# Tuning a minibinder against the bacterial ATP synthase epsilon chain

A phenylalanine on a beta strand is the landmark of this site on the bacterial ATP synthase epsilon chain. Around it lie leucines, valines, a loop proline and a glutamate, with a charged helical stretch to one side.

Target sequence: MATLPFTLVSPEKVLFDQEVSMVVIPGLEGDIGVLPHHAPLLTLLRPGVVTIYEEEKVLVRIFVDGGFSEVTSERCVALITEGKPLKALDKATLEIEIKNLLEDVADSKTPEERKKANQDLEIARVKLMEIVSHQKRA

The starting design is a 91-residue minibinder that meets the target with its third and fourth helices.

Starting sequence: MSKERREEFIKILKEIKKALDEEKVEEIKEKGKELVKVASFEYFDAVDRLQRALEFIVEAGNLPEEIKKAAVKVAKIEIDGMLKKAEEEEQ

The predicted pose of the binder on its target:
């Protein structure tokens, strides 16, 4: 069975580094399925889920809060800011975080503060959406 | 952005790009910090993406070499994009 080295890294550590059958990455313009010998691609990643397949089964889902991916015919690398297995995210904690971030948006005094707060809010909402989506399917 | 601030922003971007080519890790770290201080609002997203890529480069001792190479490609794309925009801004 054909496989592809996939490496998922943050600046602090390597989060995943294995041969995989396929990886789906959350590209800015849509999800990208990466198989062995994929055409070369360098893309931005939106906050979303990296889905890693072993053969035809999902091995793990990892939420990433953005980053970059370089795909070549030989490997796929995702350089991300933070990543966490989707199963490790806690719905109640995220709901509190979203409430706090909504207050931060309302209280922001500058365009810079508002942009930062909105970015953090976007990520938290995507996390919550992904948790809910996968709970319903389970 | 004032003319002086734009000129300094451009200068620092070029210095980072040169330091990347010469693999001068300490200069990359120093100039990356300086870039943040001079960046105007319209560049915050690109500067942030550049900073993320630079972190992979300065941590090279802890990460595989192919990760460093990928990060350098990303950093140069962000720098070149910012340079193009900043240098094409009307006087």
């Amino acid at each position: 069975m054909a496989t592809l080295p996939f490496t998922l890294v943050s600046p602090e550590k390597v989060l995943f580094d294995q041969e995989v059958s396929m990886v789906v990455i959350p590209g800015l313009e849509g999800d990208i399925g990466v198989l062995p010998h994929h055409a070369p691609l360098l893309t931005l990643l939106r906050p979303g889920v990296v889905t890693i397949y072993e053969e035809e089964k999902v091995l793990v889902r990892i939420f990433v809060d953005g980053g970059f991916s370089e795909v070549t015919s030989e490997r796929c690398v995702a350089l991300i800011t933070e990543g966490k297995p989707l199963k490790a995210l806690d719905k109640a904690t995220l709901e509190i975080e979203i409430k706090n971030l909504l207050e931060d948006v309302a209280d922001s005094k500058t365009p810079e503060e508002r942009k930062k707060a909105n970015q953090d809010l976007e990520i938290a909402r995507v996390k919550l959406m992904e948790i809910v989506s996968h709970q319903k399917r389970a | 952005m004032s003319k002086e601030r734009r000129e300094e922003f451009i200068k620092i971007l070029k210095e980072i790009k040169k330091a990347l080519d010469e693999e001068k890790v300490e200069e990359i770290k120093e100039k990356g910090k300086e870039l943040v201080k001079v960046a105007s609002f319209e560049y915050f997203d690109a500067v942030d993406r550049l900073q993320r890529a630079l972190e992979f480069i300065v941590e090279a001792g802890n990460l595989p070499e192919e990760i460093k190479k990928a990060a350098v490609k990303v950093a140069k794309i962000e720098i070149d994009g910012m340079l193009k925009k900043a240098e094409e801004e009307e006087q």

Every structure and every effect on binding described here is computed, not measured. Each trial mutates the baseline, meaning the best design so far.

## Trial 1

With Ala70→Leu + Val74→Phe, the design is predicted to bind far more tightly. Both positions are on binder helix 4. Ala70 only grazes target Glu70 and Leu79, whereas leucine rests against them and reaches Val77. Phe74 keeps the valine's contacts with target Leu42 and Phe68, the landmark ring, and adds Ser69.

Elsewhere, binder Arg52 gains a hydrogen bond to the backbone of target Asp65, and binder Ala53 and Glu59 meet target Phe68 and Pro11 respectively, although binder Ile67 and Ile77 lose some packing. Larger hydrophobic side chains probably fill space over the strands, but their separate contributions are unknown. Both mutations carry forward.

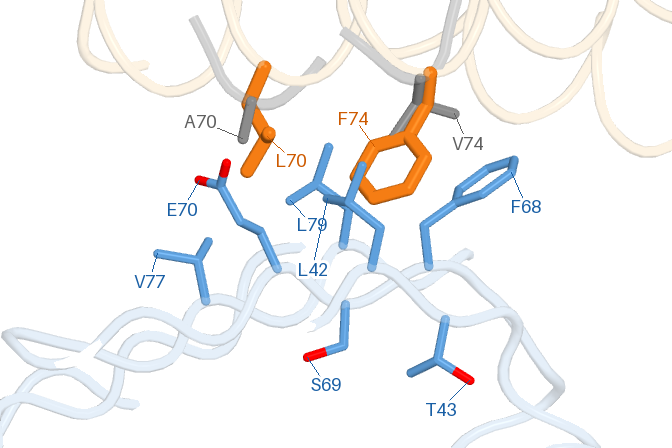
Ala70→Leu and Val74→Phe, with old side chains in gray, new ones in orange, and target residues including Leu42, Phe68, Glu70 and Leu79 in blue. Here and below, any dashes link polar atoms that lie close in one sampled model; only those that persist from model to model count as bonds in the text.

## Trial 2

Asp45→Leu + Lys73→Arg ranks far worse, so the baseline stays. On binder helix 3, Asp45 forms a salt bridge with target Lys115, while leucine finds no lasting partner. On helix 4, arginine preserves the lysine's salt bridge with target Glu70. The lost charge pair is therefore the likelier cause, though neither mutation is tested alone.

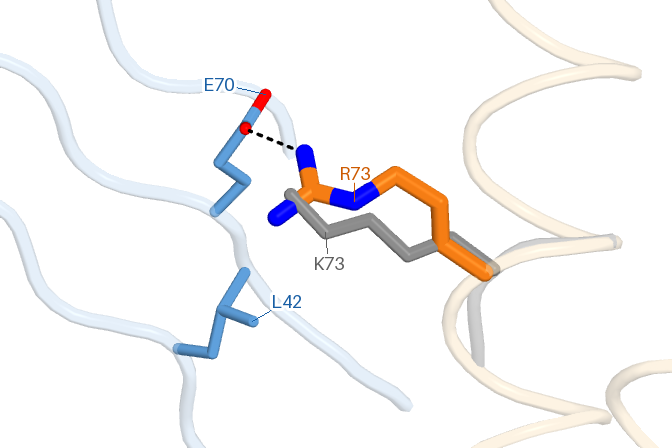
Lys73→Arg beside target Leu42 and Glu70.

## Trial 3

The Glu55→Ala + Glu66→Ser variant is expected to be a stronger binder and becomes the baseline. Ala55, on helix 3, lies against target Pro11 as the glutamate did, suggesting that a methyl group is enough for this nonpolar ring. On helix 4, Ser66 gives up a salt bridge with target Arg75 and only brushes it. The contacts do not readily explain the gain.

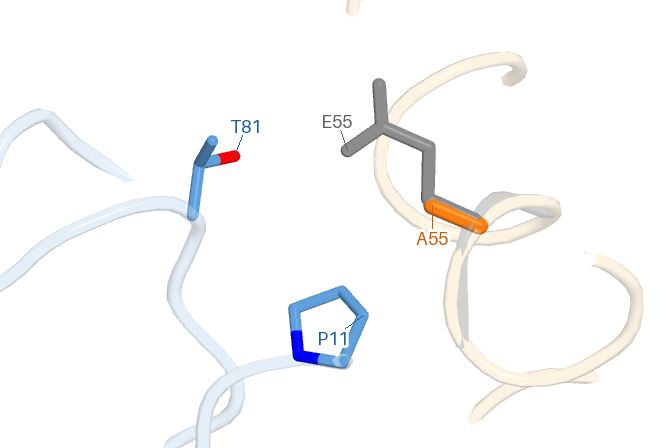
Glu55→Ala with target Pro11 and Thr81.

## Trial 4

Ile67→Leu + Phe74→Ser is predicted to bind far more weakly and is dropped. In the baseline, these helix 4 residues cover target Val9 (through Ile67) and Leu42, Phe68 and Ser69 (through Phe74). The variant cannot be placed reliably, so its contacts are unknown. Trading a large ring for a small hydroxyl side chain plausibly costs more than swapping isoleucine for its isomer.

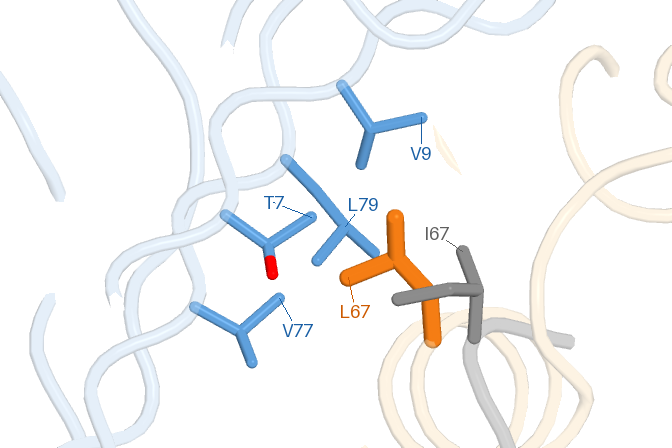
Ile67→Leu, laid onto the baseline's pose, with target Thr7, Val9, Val77 and Leu79.

## Trial 5

Leu63→Val + Phe74→Asp ranks far worse than the baseline, which is retained. Leu63, in a binder loop, normally nestles against target Val9, Pro11 and Lys13, and valine has less reach. Aspartate would put a charge against target Leu42 and Phe68, where shedding its water should be costly. Both explanations are inferences, because no dependable binding arrangement emerges.

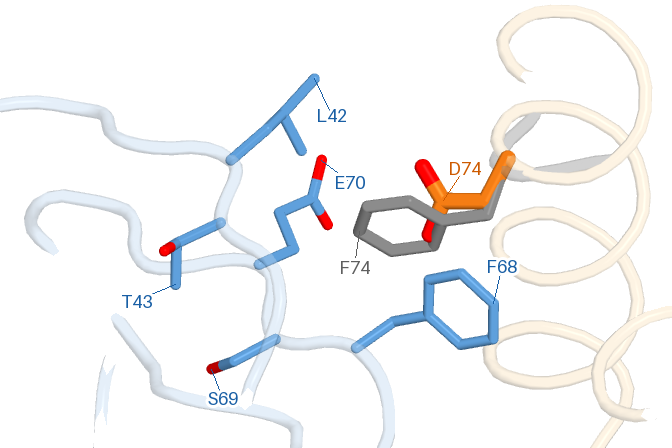
Phe74→Asp, superimposed on the baseline's pose, near target Leu42, Phe68, Ser69 and Glu70.

## Trial 6

Combining Phe56→Leu + Phe74→Gln gives a much weaker predicted binder, and neither mutation is kept. Baseline Phe56 extends from helix 3 onto target Val9, Ser10, Pro11 and Leu79. This pair shrinks that side chain and replaces the ring over target Phe68 with a polar amide. The variant's position on the target is uncertain, but lost hydrophobic packing is a reasonable explanation.

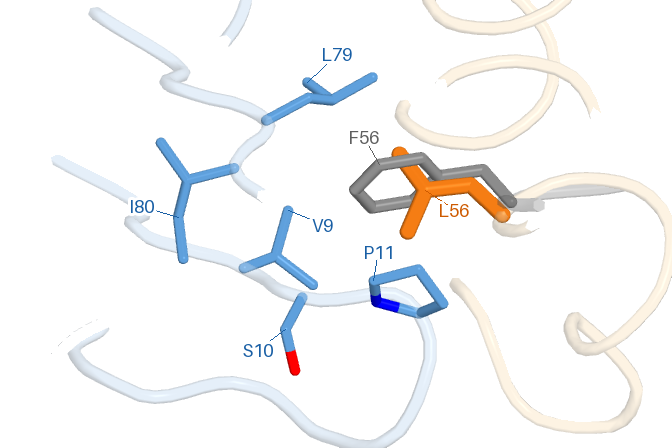
Phe56→Leu, overlaid on the baseline's pose, with target Val9, Ser10, Pro11 and Leu79.

## Trial 7

With Phe41→Glu + Ala60→Gly, the design is predicted to bind more tightly. Phe41, on helix 3, has no consistent contact in the baseline, while glutamate settles against target Pro111. Nearby, binder Phe44 gains contact with target Glu112. Loop residue Gly60 only skims target Pro11, as alanine did.

Glutamate may suit this edge because the target helix carries Arg114 and Lys115, although Glu41 makes no salt bridge and the glycine could also contribute. Both mutations join the baseline.

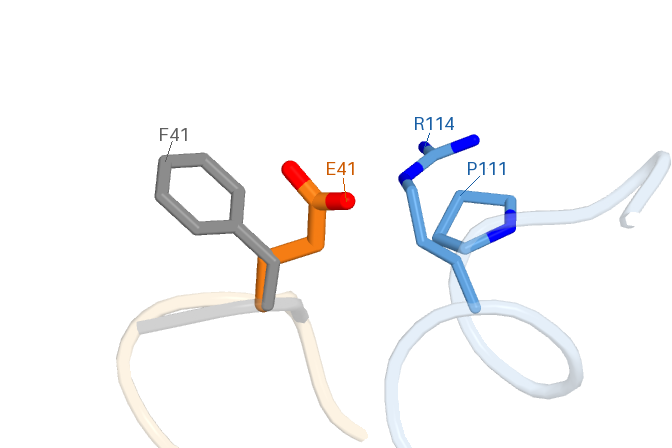
Phe41→Glu next to target Pro111 and Arg114.

## Trial 8

Arg49→Lys + Ala53→Lys, both on helix 3, ranks far worse and is set aside. Arg49 lies across target Leu44 and Phe68, but its replacement hardly reaches Leu44. Lys53 keeps the alanine's contact with target Phe68, which binder Phe56 now also touches. Arginine's flat guanidinium group may cover this surface better, and position 53 may tolerate a long, charged side chain poorly.

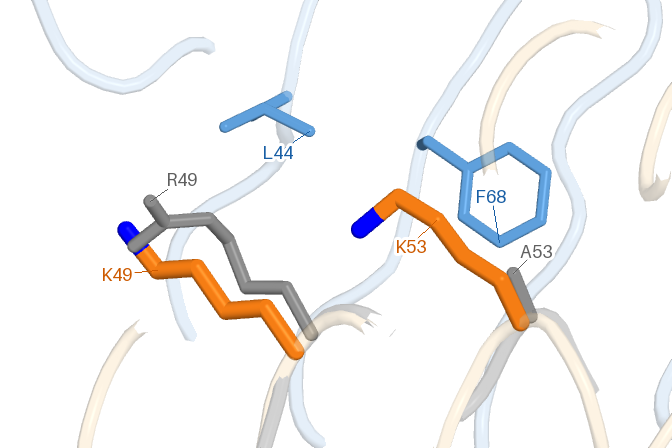
Arg49→Lys and Ala53→Lys with target Leu44 and Phe68.

## Trial 9

The Phe56→Leu + Phe74→Tyr variant is expected to be a far weaker binder, leaving the baseline unchanged. Leu56 holds target Ser10, Pro11 and Leu79 but loses Val9. Tyr74 stays on target Leu42 and Phe68 while exchanging Ser69 for Leu44, and binder Lys73 comes off target Leu42. Even conservative swaps seem to disturb the fit, whether through the smaller leucine, the added hydroxyl or both.

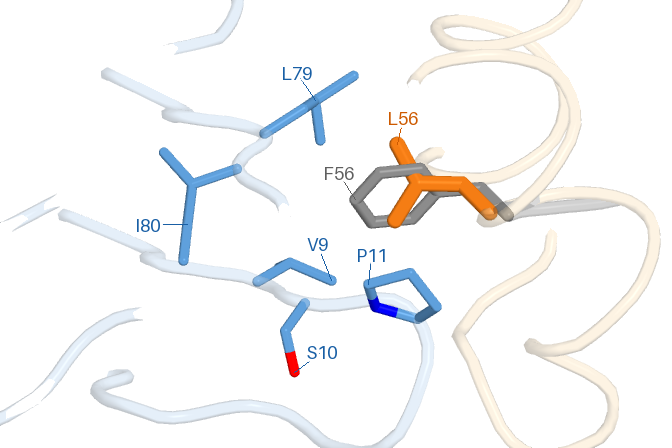
Phe56→Leu among target Val9, Ser10, Pro11, Leu79 and Ile80.

## Trial 10

For Phe56→Trp + Ala71→Gln, predicted binding is far weaker, and the pair is discarded. In the baseline, Phe56 sits against target Leu79 and the segment from Val9 to Pro11, while Ala71 on helix 4 just grazes that leucine. Enlarging both could crowd this spot, but there is no trustworthy model of the complex to check.

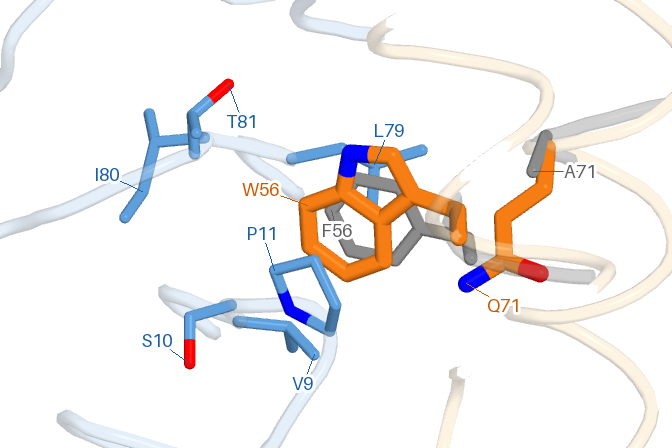
Phe56→Trp and Ala71→Gln with target Val9, Pro11, Leu79 and Thr81.

## Trial 11

Asp45→Thr + Ala71→Val ranks worse and does not carry forward. Threonine reduces the salt bridge with target Lys115 to a hydrogen bond. Binder Val71 and Phe74 gain packing against target Leu79, but binder Leu63 leaves target Val9, Pro11 and Lys13. As in trial 2, the result fits a preference for negative charge at position 45, though the lost loop contacts could matter too.

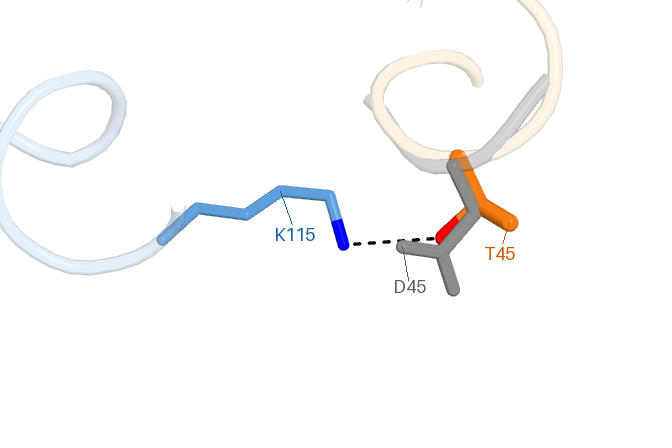
Asp45→Thr beside target Lys115.

## Trial 12

With Phe56→Met + Leu70→Met, the design is predicted to bind much more weakly, so the baseline stands. Each methionine touches the same target residues as its predecessor. However, binder Ala55 loses target Pro11, binder Lys73 loses target Leu42, and binder Glu59 approaches the like-charged target Glu12. Flexible methionines may hold the helices less precisely than a ring and a branched side chain do.

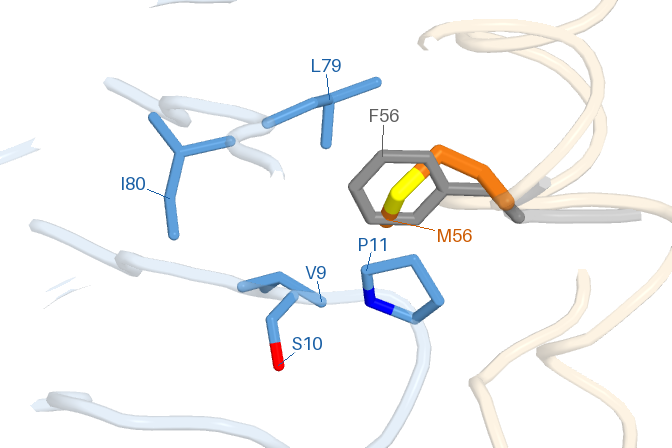
Phe56→Met with target Val9, Ser10, Pro11 and Leu79.

## Trial 13

Phe44→Glu + Gln51→Asn ranks about level with the baseline and is not adopted. On helix 3, Phe44 leans on target Pro111, Glu112 and Lys115. Glutamate keeps only Lys115 but forms a salt bridge with it, so charge pairing may offset the lost packing. Binder position 51 has no stable target contact with either amide.

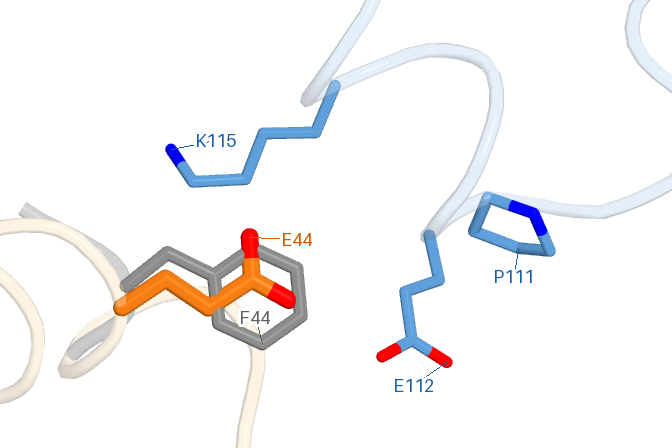
Phe44→Glu near target Pro111, Glu112 and Lys115.

## Trial 14

Glu41→Tyr + Leu70→Asn is expected to be a far weaker binder and is dropped. Tyr41 loses target Pro111, as does binder Phe44, and binder Asp48 loses its hydrogen bond to target Gln119. Asn70 hydrogen-bonds to target Glu70 and Arg75 and still touches Leu79, but no longer Val77. The new polar bonds apparently fail to repay the losses across both regions.

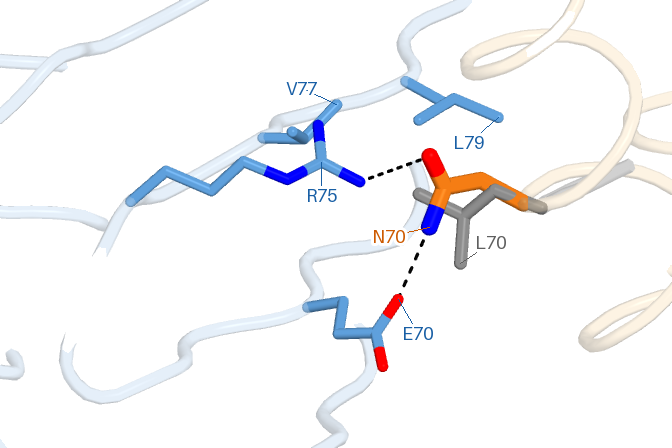
Leu70→Asn with target Glu70, Arg75, Val77 and Leu79.

## Trial 15

Arg52→Pro + Phe56→Leu ranks far worse, and the baseline holds. Arg52 normally hydrogen-bonds to target Thr81 and the backbone of target Asp65. Proline cannot donate those bonds and may kink helix 3, while leucine removes the ring beside target Pro11. No reliable docking is predicted, and every variant containing Leu56 has fared badly, so proline cannot take sole blame.

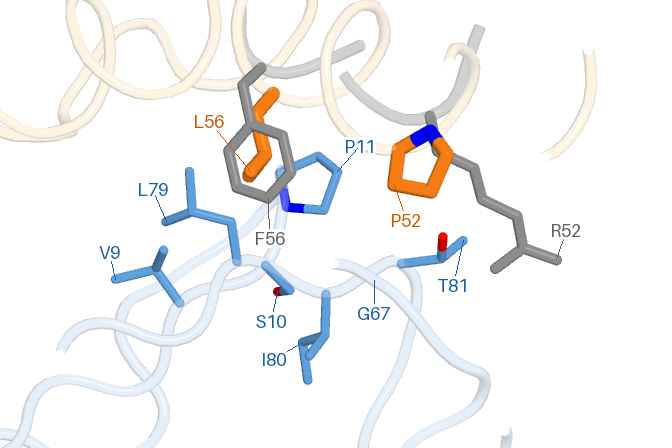
Arg52→Pro and Phe56→Leu with target Val9, Pro11, Gly67, Leu79 and Thr81.

## Trial 16

Asp48→Asn + Ala55→Val is predicted to bind more weakly and is not kept. On helix 3, Asp48's hydrogen bond to target Gln119 fades to a glancing contact, while Val55 still meets target Pro11. Binder Phe44 also loses target Pro111, and binder Arg52 loses its bond to target Thr81. A poorer hydrogen-bond acceptor or the beta-branched valine might shift the helix.

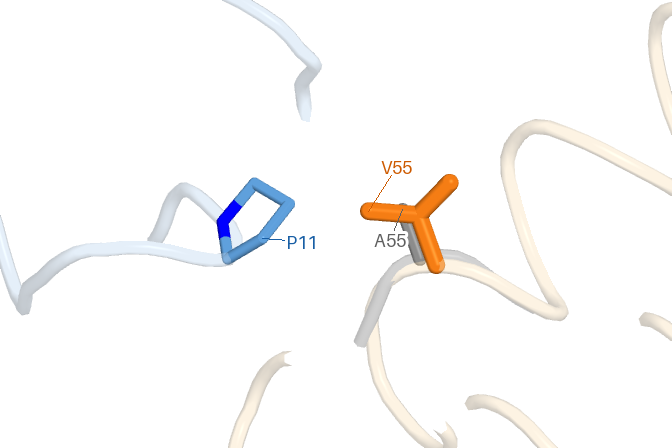
Ala55→Val beside target Pro11.

## What this target wants from a binder

The best design is the one from trial 7, combining Phe41→Glu + Glu55→Ala + Ala60→Gly + Glu66→Ser + Ala70→Leu + Val74→Phe. It ranks far better than the start, and its interface is predicted with confidence.

Final sequence: MSKERREEFIKILKEIKKALDEEKVEEIKEKGKELVKVASEEYFDAVDRLQRALAFIVEGGNLPESIKKLAVKFAKIEIDGMLKKAEEEEQ

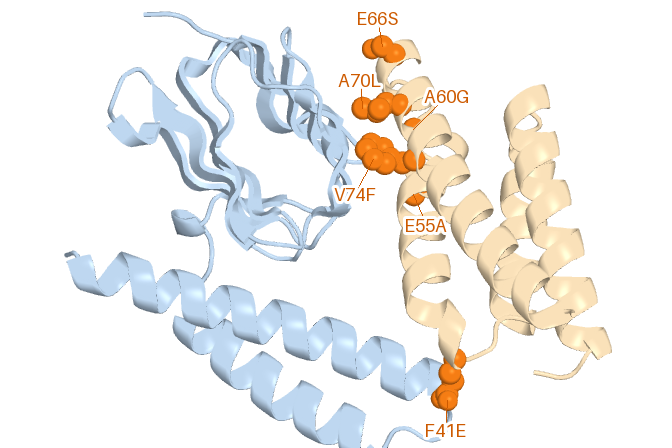
The whole final complex, with the target in pale blue, the binder in pale orange and side chains that differ from the start as orange spheres.

Because mutations come in pairs, preferences at single positions are inferred. The predictions favor a hydrophobic center: binder Phe56 against target Val9, Pro11 and Leu79, binder Leu70 against target Val77 and Leu79, and binder Phe74 against target Leu42 and Phe68. Binder Leu63 and Ile67 extend this patch, with small alanines favored at 53, 55 and 71.

Around that center, they favor binder Arg49 lying over target Leu44 and Phe68, hydrogen bonds from binder Asp48 and Arg52, and salt bridges from binder Asp45 to target Lys115 and binder Lys73 to target Glu70. At the binder's edge, glutamate appears preferable to an aromatic at 41, while 44 seems to accept either phenylalanine or glutamate.

The predictions disfavor polar replacements in the center, resized or more flexible substitutes for its anchors, loss of the negative charge at 45, and proline within helix 3.